Side-chain changes in a minibinder against a Rhodococcus phosphodiesterase

The surface that the binder covers on this Rhodococcus phosphodiesterase is largely nonpolar, running from a helix near the N-terminus across loops and strands to a helix near the C-terminus, with several arginines along the way. All structures and effects described here are predictions, and no binding measurement contributes to them.

The target sequence, which may be one domain of the enzyme, is: MNYIDTALRVPFALASTLRRARVFHAHGVMARGHAELGSHWWPVQGRIPVTVRLSRGIGLPGAIPDVLGLSVRLHLAAGPWDLLLASTDPVTRFLPCPALGWSTAQYSSLNAFRTPDNDSPTWVLATPEAGQPRTASLSALSTADPLHFTLSLAHSRTDTTPAGRLWLETPLSVDDEDHPDFDPVLHRPEGLEMWPQWVADARRAAYSGSRAGRHSVEA

The 63-residue starting binder is: MEELYKELSPKQQEFFDKAYEYFEYIYKDEEDLVSEETIEKSAYIWALMGALPDGSPGMLAYF

Modelled complex:
């Protein structure tokens, strides 16, 4: 038994147990902040304003470990990029996994991205910096100091490079109905493709249903 | 794995087949650690997360 096979146990149990469940990240908190984008891989470099949502993906009550979501709207001059990250096992990086708390969650885009200038698939990762709550409850976030994350790029399961930082301002606000409609297919930089393409196609189908309730805004 | 695959819905089987190729890529430099079974388990997890049994989008689409 190697360590990759061992790391598959929790995501396998999660997927098997929840094979019929709907997961919508129904509960979260919102923050504004900024990102510092320091790699030439990003569409732009420097300080970028962001809107962020931290969420409990499955919706288990209280502080029970849950798949945690980190949704980031990067407010780029050319338009928003909605970058959605989910907590994963630190070994696999590509499979959603419950996190014990906000301080221990290891976030991943799950799909990769490719650009016209570089066709090597690249994943976006976020790692909580010190000082975040040890539990996974939303209530722990309401009293937290500013939350900071290291942003990294992965080129394989083991090949990662720091690429920036994310700062969230306080106080965080609870959102039930006022959170932005994040859409990682609609809100992405020109030329940035999700990889593999069939994941993008599946997400397009899923998010087109969500956009039906927002047609009045676009018209 | 053959028995688990047969229990998947048609949409989940489609996801499994495509995810198998994706995880073959992910594990391509780790042949010393990774067997075909490792790739199959990874693809099976994505298949279950990719679609509900009725074919509607699964949790993977919303992360």
């Amino acid at each position: 038994m190697n360590y990759i096979d061992t790391a598959l146990r929790v995501p396998f149990a999660l997927a098997s147990t929840l094979r019929r469940a709907r997961v919508f990240h129904a509960h979260g908190v919102m923050a504004r902040g900024h990102a510092e984008l320091g790699s030439h891989w990003w569409p732009v470099q420097g300080r970028i304003p962001v809107t962020v949502r931290l969420s409990r993906g499955i919706g288990l009550p209280g502080a029970i470990p849950d798949v945690l979501g980190l949704s980031v709207r990067l407010h780029l001059a050319a338009g928003p990029w909605d970058l959605l990250l989910a907590s994963t096992d630190p070994v696999t990086r590509f499979l959603p996994c419950p996190a014990l708390g906000w301080s221990t969650a290891q976030y991943s885009s799950l799909n990769a991205f490719r650009t016209p200038d570089n066709d090597s698939p690249t994943w976006v990762l976020a790692t909580p910096e010190a000082g975040q709550p040890r539990t996974a409850s939303l209530s722990a976030l309401s009293t937290a100091d500013p939350l900071h994350f290291t942003l990294s790029l992965a080129h394989s399961r083991t090949d990662t490079t720091p690429a920036g930082r994310l700062w969230l301002e306080t106080p965080l606000s609870v959102d039930d109905e006022d959170h932005p409609d994040f859409d990682p297919v609609l809100h992405r930089p020109e030329g940035l493709e999700m990889w593999p393409q069939w994941v993008a196609d599946a997400r397009r189908a899923a998010y087109s249903g969500s956009r039906a309730g927002r047609h009045s805004v676009e018209a | 794995m053959e028995e688990l695959y047969k229990e998947l819905s048609p949409k989940q089987q489609e996801f499994f087949d495509k995810a198998y190729e994706y995880f073959e890529y992910i594990y391509k430099d780790e042949e010393d650690l990774v067997s075909e079974e490792t790739i199959e388990k990874s693809a099976y997890i994505w298949a279950l997360m990719g679609a509900l049994p009725d074919g509607s989008p699964g949790m993977l689409a919303y992360f």

The binder's second helix lies against target F94, W123, W195 and W198, and its third helix against target L8, F12, A15 and L95. Its C-terminal loop reaches target R20, R22 and A206. Every change is made in the binder, and each mutant is built from and compared with the current lead, initially the starting design.

1. I26K+V34L is predicted to be unfavorable for binding. Binder I26, in the second helix, rests against target F94 and W123. Lysine keeps these neighbors but brings a charge to an aromatic patch, which may be costly. In the following loop, V34 grazes target N2 and I4 whereas L34 makes no lasting contact, and binder L33 loses its backbone hydrogen bond to target N2. Either change could be responsible, and neither is kept.

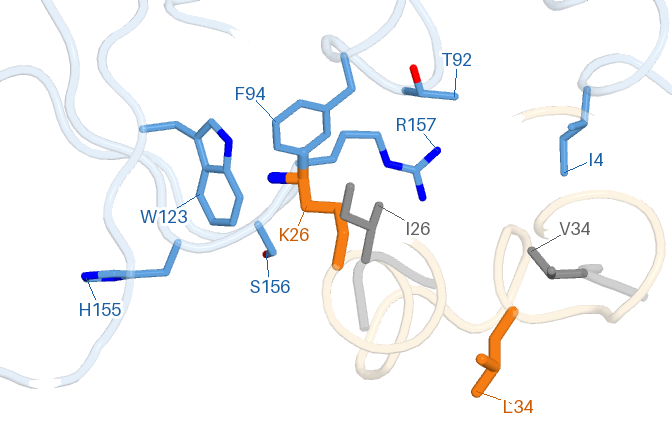
I26K+V34L near target I4, F94 and W123, with old side chains in gray, new ones in orange and target residues in blue. In every panel, a dashed line is a polar contact in that particular model; a bond that most other predictions lack is treated as absent in the text.

2. With A19L+Y27R applied, predicted binding is greatly reduced. Both positions lie in the second helix. L19 touches target W198 as alanine does, but R27 gives up the tyrosine's contact with target I4. The binder settles differently, its F15 leaving target W198 and its Y22 leaving target W123. The bulkier leucine may displace the helix, or arginine may be ill suited near target R157; the pair does not separate these explanations.

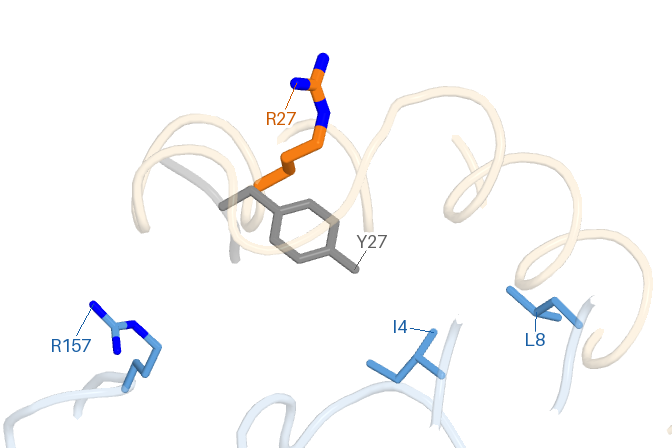
Y27R with target I4, L8 and R157.

3. Judged against the current lead, the L52M mutant's predicted hold on the target is neither firmer nor looser. In the C-terminal loop, leucine and methionine both lie along target R20 and R22. Either can presumably cover the nonpolar stems of these arginines, and leucine stays.

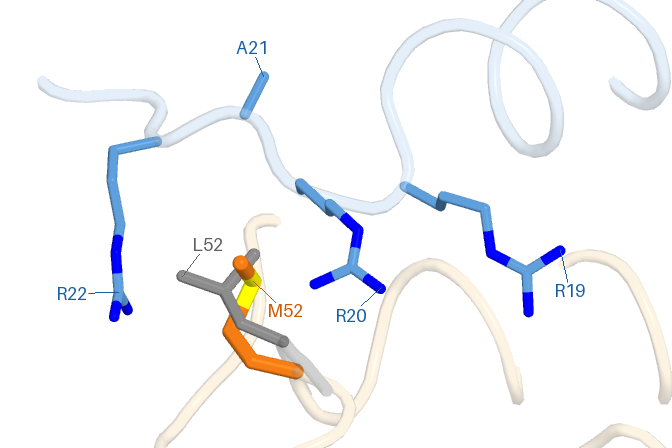
L52M beside target R20 and R22.

4. L52I+P53W has essentially no effect on predicted binding. The original loop residues touch target R20, and L52 also touches R22, while neither replacement keeps a stable contact. The binder repositions, with its E7 forming a salt bridge to target R19 and its K41 meeting target F12. Either these gains compensate or the original contacts contribute little. The pair is not adopted.

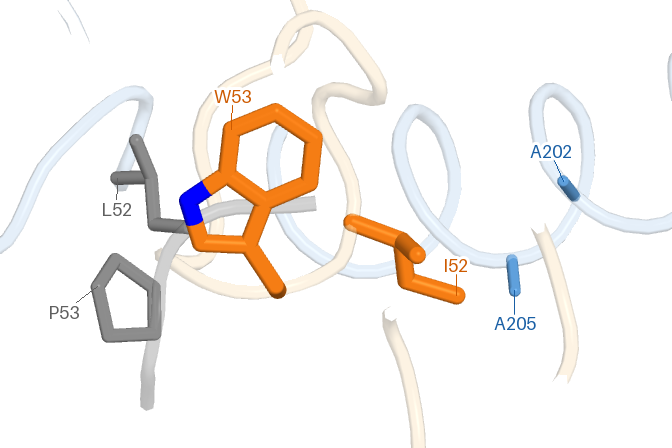
L52I+P53W near target A202 and A205, with the old binder superposed on the new pose.

5. With T38M applied, binding to the target is predicted to be enhanced. In the third helix, threonine donates a hydrogen bond to target D5. Methionine gives up that bond and instead lies across I4, D5 and L8 of the target's N-terminal helix, while binder K41 gains a salt bridge to D5. Wider nonpolar coverage, with the aspartate still partnered, may explain the gain in this setting. This mutant becomes the current lead.

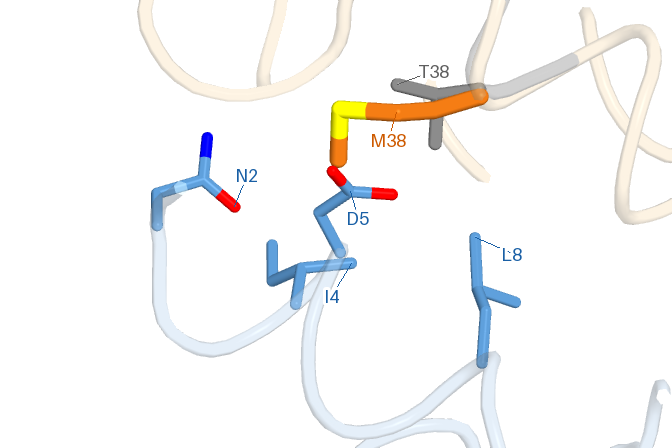
T38M with target N2, I4, D5 and L8.

6. Against the current lead, the I45V+A61L mutant has a firmer predicted hold. In the third helix, the smaller valine keeps the isoleucine's contacts with target P11, F12, A15 and L95. In the C-terminal loop, A61 touches only target R203, whereas leucine spans A202, R203 and A206. Small alanines leave room on a helix face for a larger nonpolar partner, which makes A61L a plausible contributor, although its effect is not isolated. Both changes join T38M in the current lead.

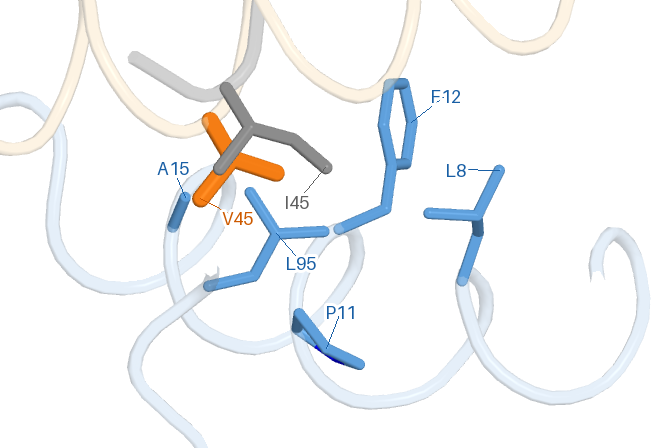
I45V among target L8, P11, F12, A15 and L95.

7. F63Q is predicted to be neutral for binding. The binder's terminal phenylalanine sits against target H25, V67, G69 and A86, with a backbone hydrogen bond to R203. Glutamine touches target H25 and L84 and hydrogen bonds to S71 and the backbone of L85, while its own backbone bonds to Y207. Polar bonds appear to offset the lost aromatic packing without surpassing it, so F63 remains.

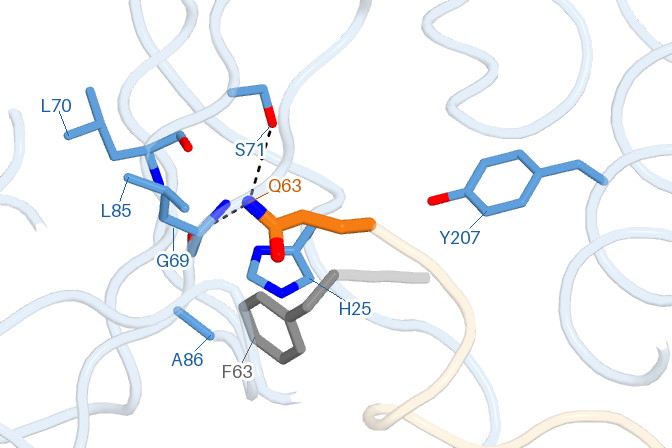
F63Q with target H25, S71, L85, A86 and Y207.

8. With F15V+Y62A applied, predicted binding is reduced. V15, in the second helix, still meets target W198 but offers less surface than phenylalanine. In the C-terminal loop, A62 preserves the backbone hydrogen bond to target Y207 but loses the tyrosine's packing against A206 and Y207, and binder L61 also leaves A206. Removing either ring could account for the decline, and both are retained.

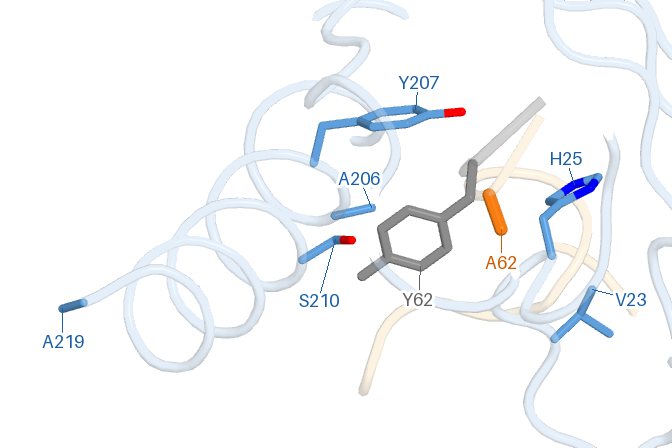
Y62A near target A206, Y207 and S210.

9. Relative to the current lead, the M38T mutant's modelled hold is about the same. Restoring threonine recovers the hydrogen bond to target D5, at the expense of the methionine's contact with target L8 and the salt bridge from binder K41. The earlier advantage of methionine is thus not evident once V45 and L61 are present, and the contacts do not show why. M38 stays, though it appears dispensable here.

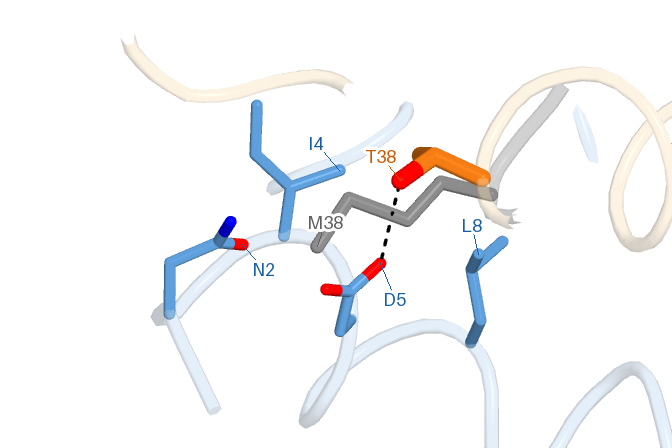
M38T with target I4, D5 and L8.

10. Y62F has no appreciable effect on predicted binding. Phenylalanine keeps the contacts with target A206 and Y207, including the backbone hydrogen bond, and also reaches target F24. The hydroxyl therefore seems unnecessary at this loop position, but the current lead is unchanged.

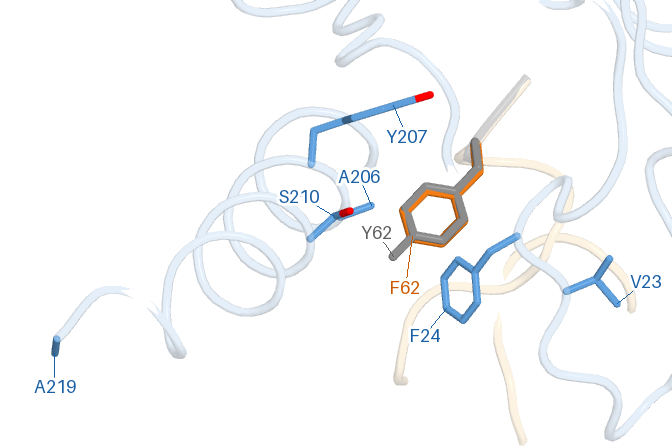
Y62F beside target F24, A206 and Y207.

11. With Y27K+E30L applied, binding is expected to be sharply reduced. Y27, at the end of the second helix, only brushes target L8, T92 and R157, and lysine makes no persistent contact. In the adjoining loop, L30 touches target R157 but cannot replace the glutamate's salt bridge. Binder L33 also loses its bond to target N2. Removing a negative charge and adding a positive one near an arginine is plausibly harmful, though the share of each change is unknown. Both are discarded.

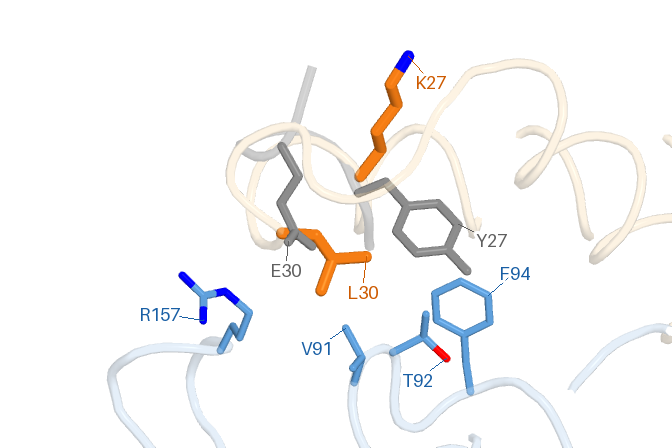
Y27K+E30L near target T92, F94 and R157, with the old binder superposed on the new pose.

12. Compared with the current lead, the S42V mutant is predicted to hold the target about equally well. Serine, in the third helix, sits against target L95, whereas valine only skims L8, T92 and L95. Binder Y27 gains a hydrogen bond to the backbone of target T92, but binder F23 leaves target L95. The added nonpolar bulk seems merely to redistribute contacts, and serine is kept.

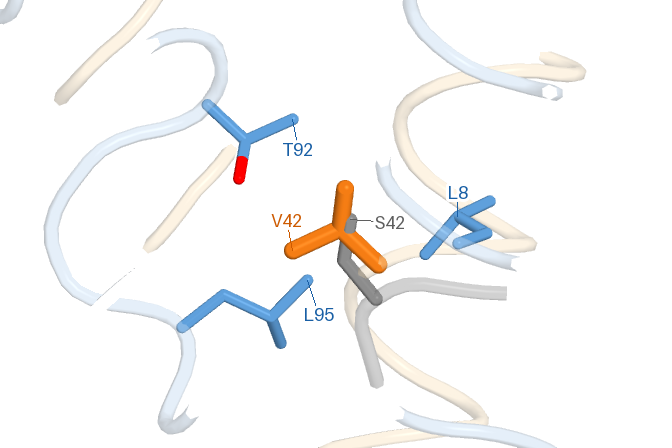
S42V with target L8, T92 and L95.

13. Y27F is neutral for predicted binding. Like tyrosine, phenylalanine makes only glancing contact, here with target R157, and the rest of the interface is undisturbed. The hydroxyl appears expendable, which leaves open whether the ring or the absence of positive charge matters at this position. Y27 remains.

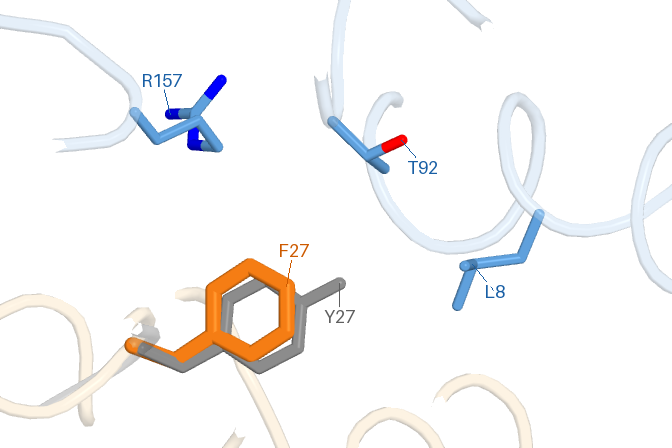
Y27F near target L8, T92 and R157.

14. With Y22K applied, modelled binding is weakened. Y22, in the second helix, lies against target W123, W195 and P196, and hydrogen bonds to W123 and the backbone of L110. Lysine retains W195 and P196 but loses both bonds and the packing against W123. A flexible, charged chain probably fills this tryptophan-lined site poorly, and the change is rejected.

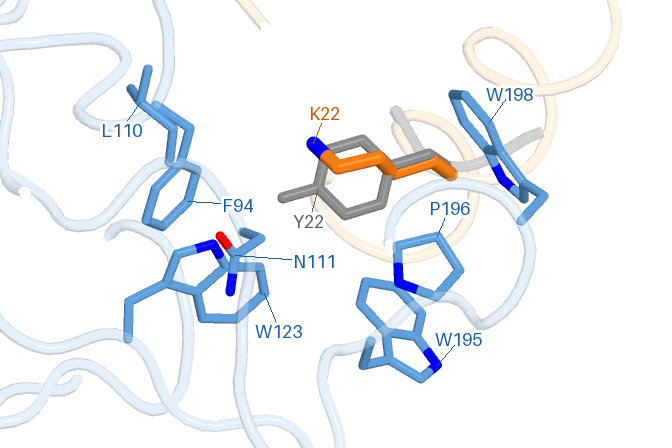
Y22K with target L110, W123, W195 and P196.

15. Judged against the current lead, the K18Y+P53F mutant's predicted hold is much looser. In the second helix, tyrosine touches target W198 as lysine does, while in the C-terminal loop F53 trades the proline's contact with target R20 for F24. The binder moves, and its A19 parts from target W198. Since an aromatic residue at position 53 is tolerated in mutant 4, some suspicion falls on K18Y, but neither change is isolated or kept.

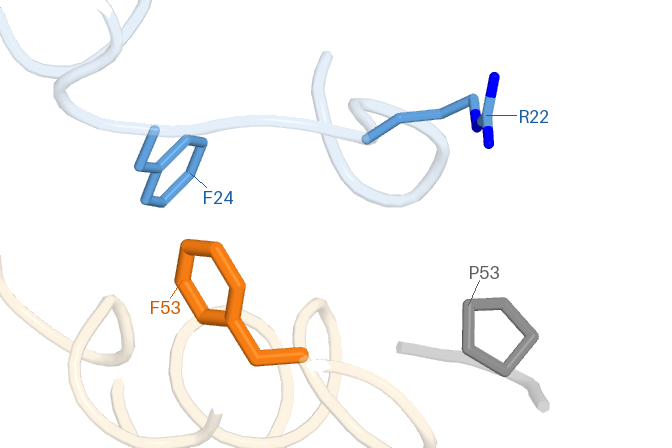
P53F near target R22 and F24, with the old binder superposed on the new pose.

16. K18Y+L61A is predicted to be strongly unfavorable. Y18 again meets target W198. A61 keeps target A202 and R203 but no longer reaches A206, and binder M59 and L60 lose target V67 and P96, respectively. The result is consistent with leucine supporting this loop, but K18Y is common to this mutant and the previous one and could explain both declines. K18 and L61 stay.

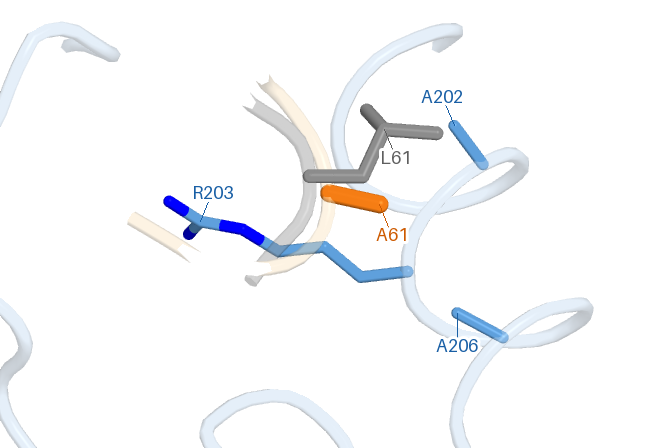
L61A with target A202, R203 and A206.

17. With Y22F applied, predicted binding is maintained. Phenylalanine loses the hydrogen bonds to target L110 and W123 but preserves the packing against W123, W195 and P196. Since Y22K loses the same bonds and fares worse, the uncharged aromatic ring appears to matter more than the hydroxyl. The current lead keeps its tyrosine.

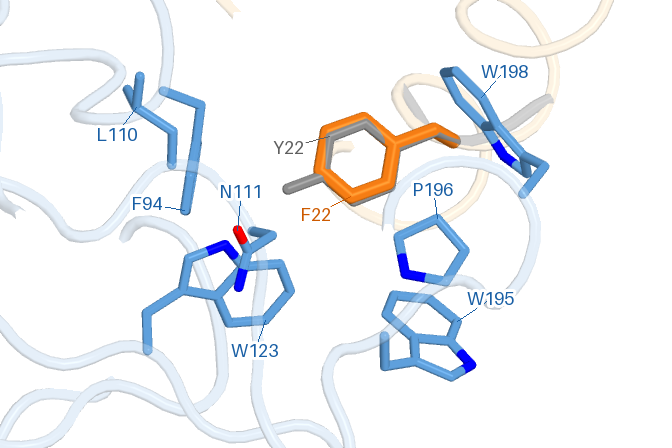
Y22F with target L110, W123, W195 and P196.

The best design overall is mutant 6, which carries T38M+I45V+A61L. It is predicted to bind far better than the starting design, and its interface is modelled with confidence.

Its sequence is: MEELYKELSPKQQEFFDKAYEYFEYIYKDEEDLVSEEMIEKSAYVWALMGALPDGSPGMLLYF

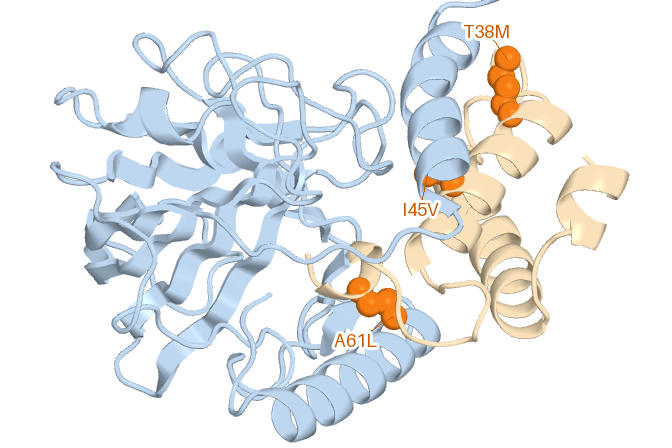
The final complex, with the target in pale blue, the binder in pale orange and the side chains that differ from the start as orange spheres.

For this target, the predictions favor broad nonpolar coverage with a few complementary charges. The clearest preference is for an aromatic ring, tyrosine or phenylalanine, at binder position 22, against target W123 and W195. Binder F15, F23, I26 and W46 cover the surrounding surface at target F94, L95 and W198, although none is tested alone. Valine at 45 and leucine at 61 are favored as a pair, facing the target's N-terminal and C-terminal helices, respectively. Methionine at 38 helps initially but becomes interchangeable with threonine. Paired changes also suggest keeping a ring at 62 and an acidic residue at 30 opposite target R157. Binder positions 42, 52, 53 and 63 accept some substitutions without predicted gain.

The predictions disfavor lysine at binder position 22. With less certainty, because each comes with a second change, they also argue against lysine at 26, a positive charge at 27, tyrosine at 18, leucine at 19 and smaller side chains at 15, 61 or 62.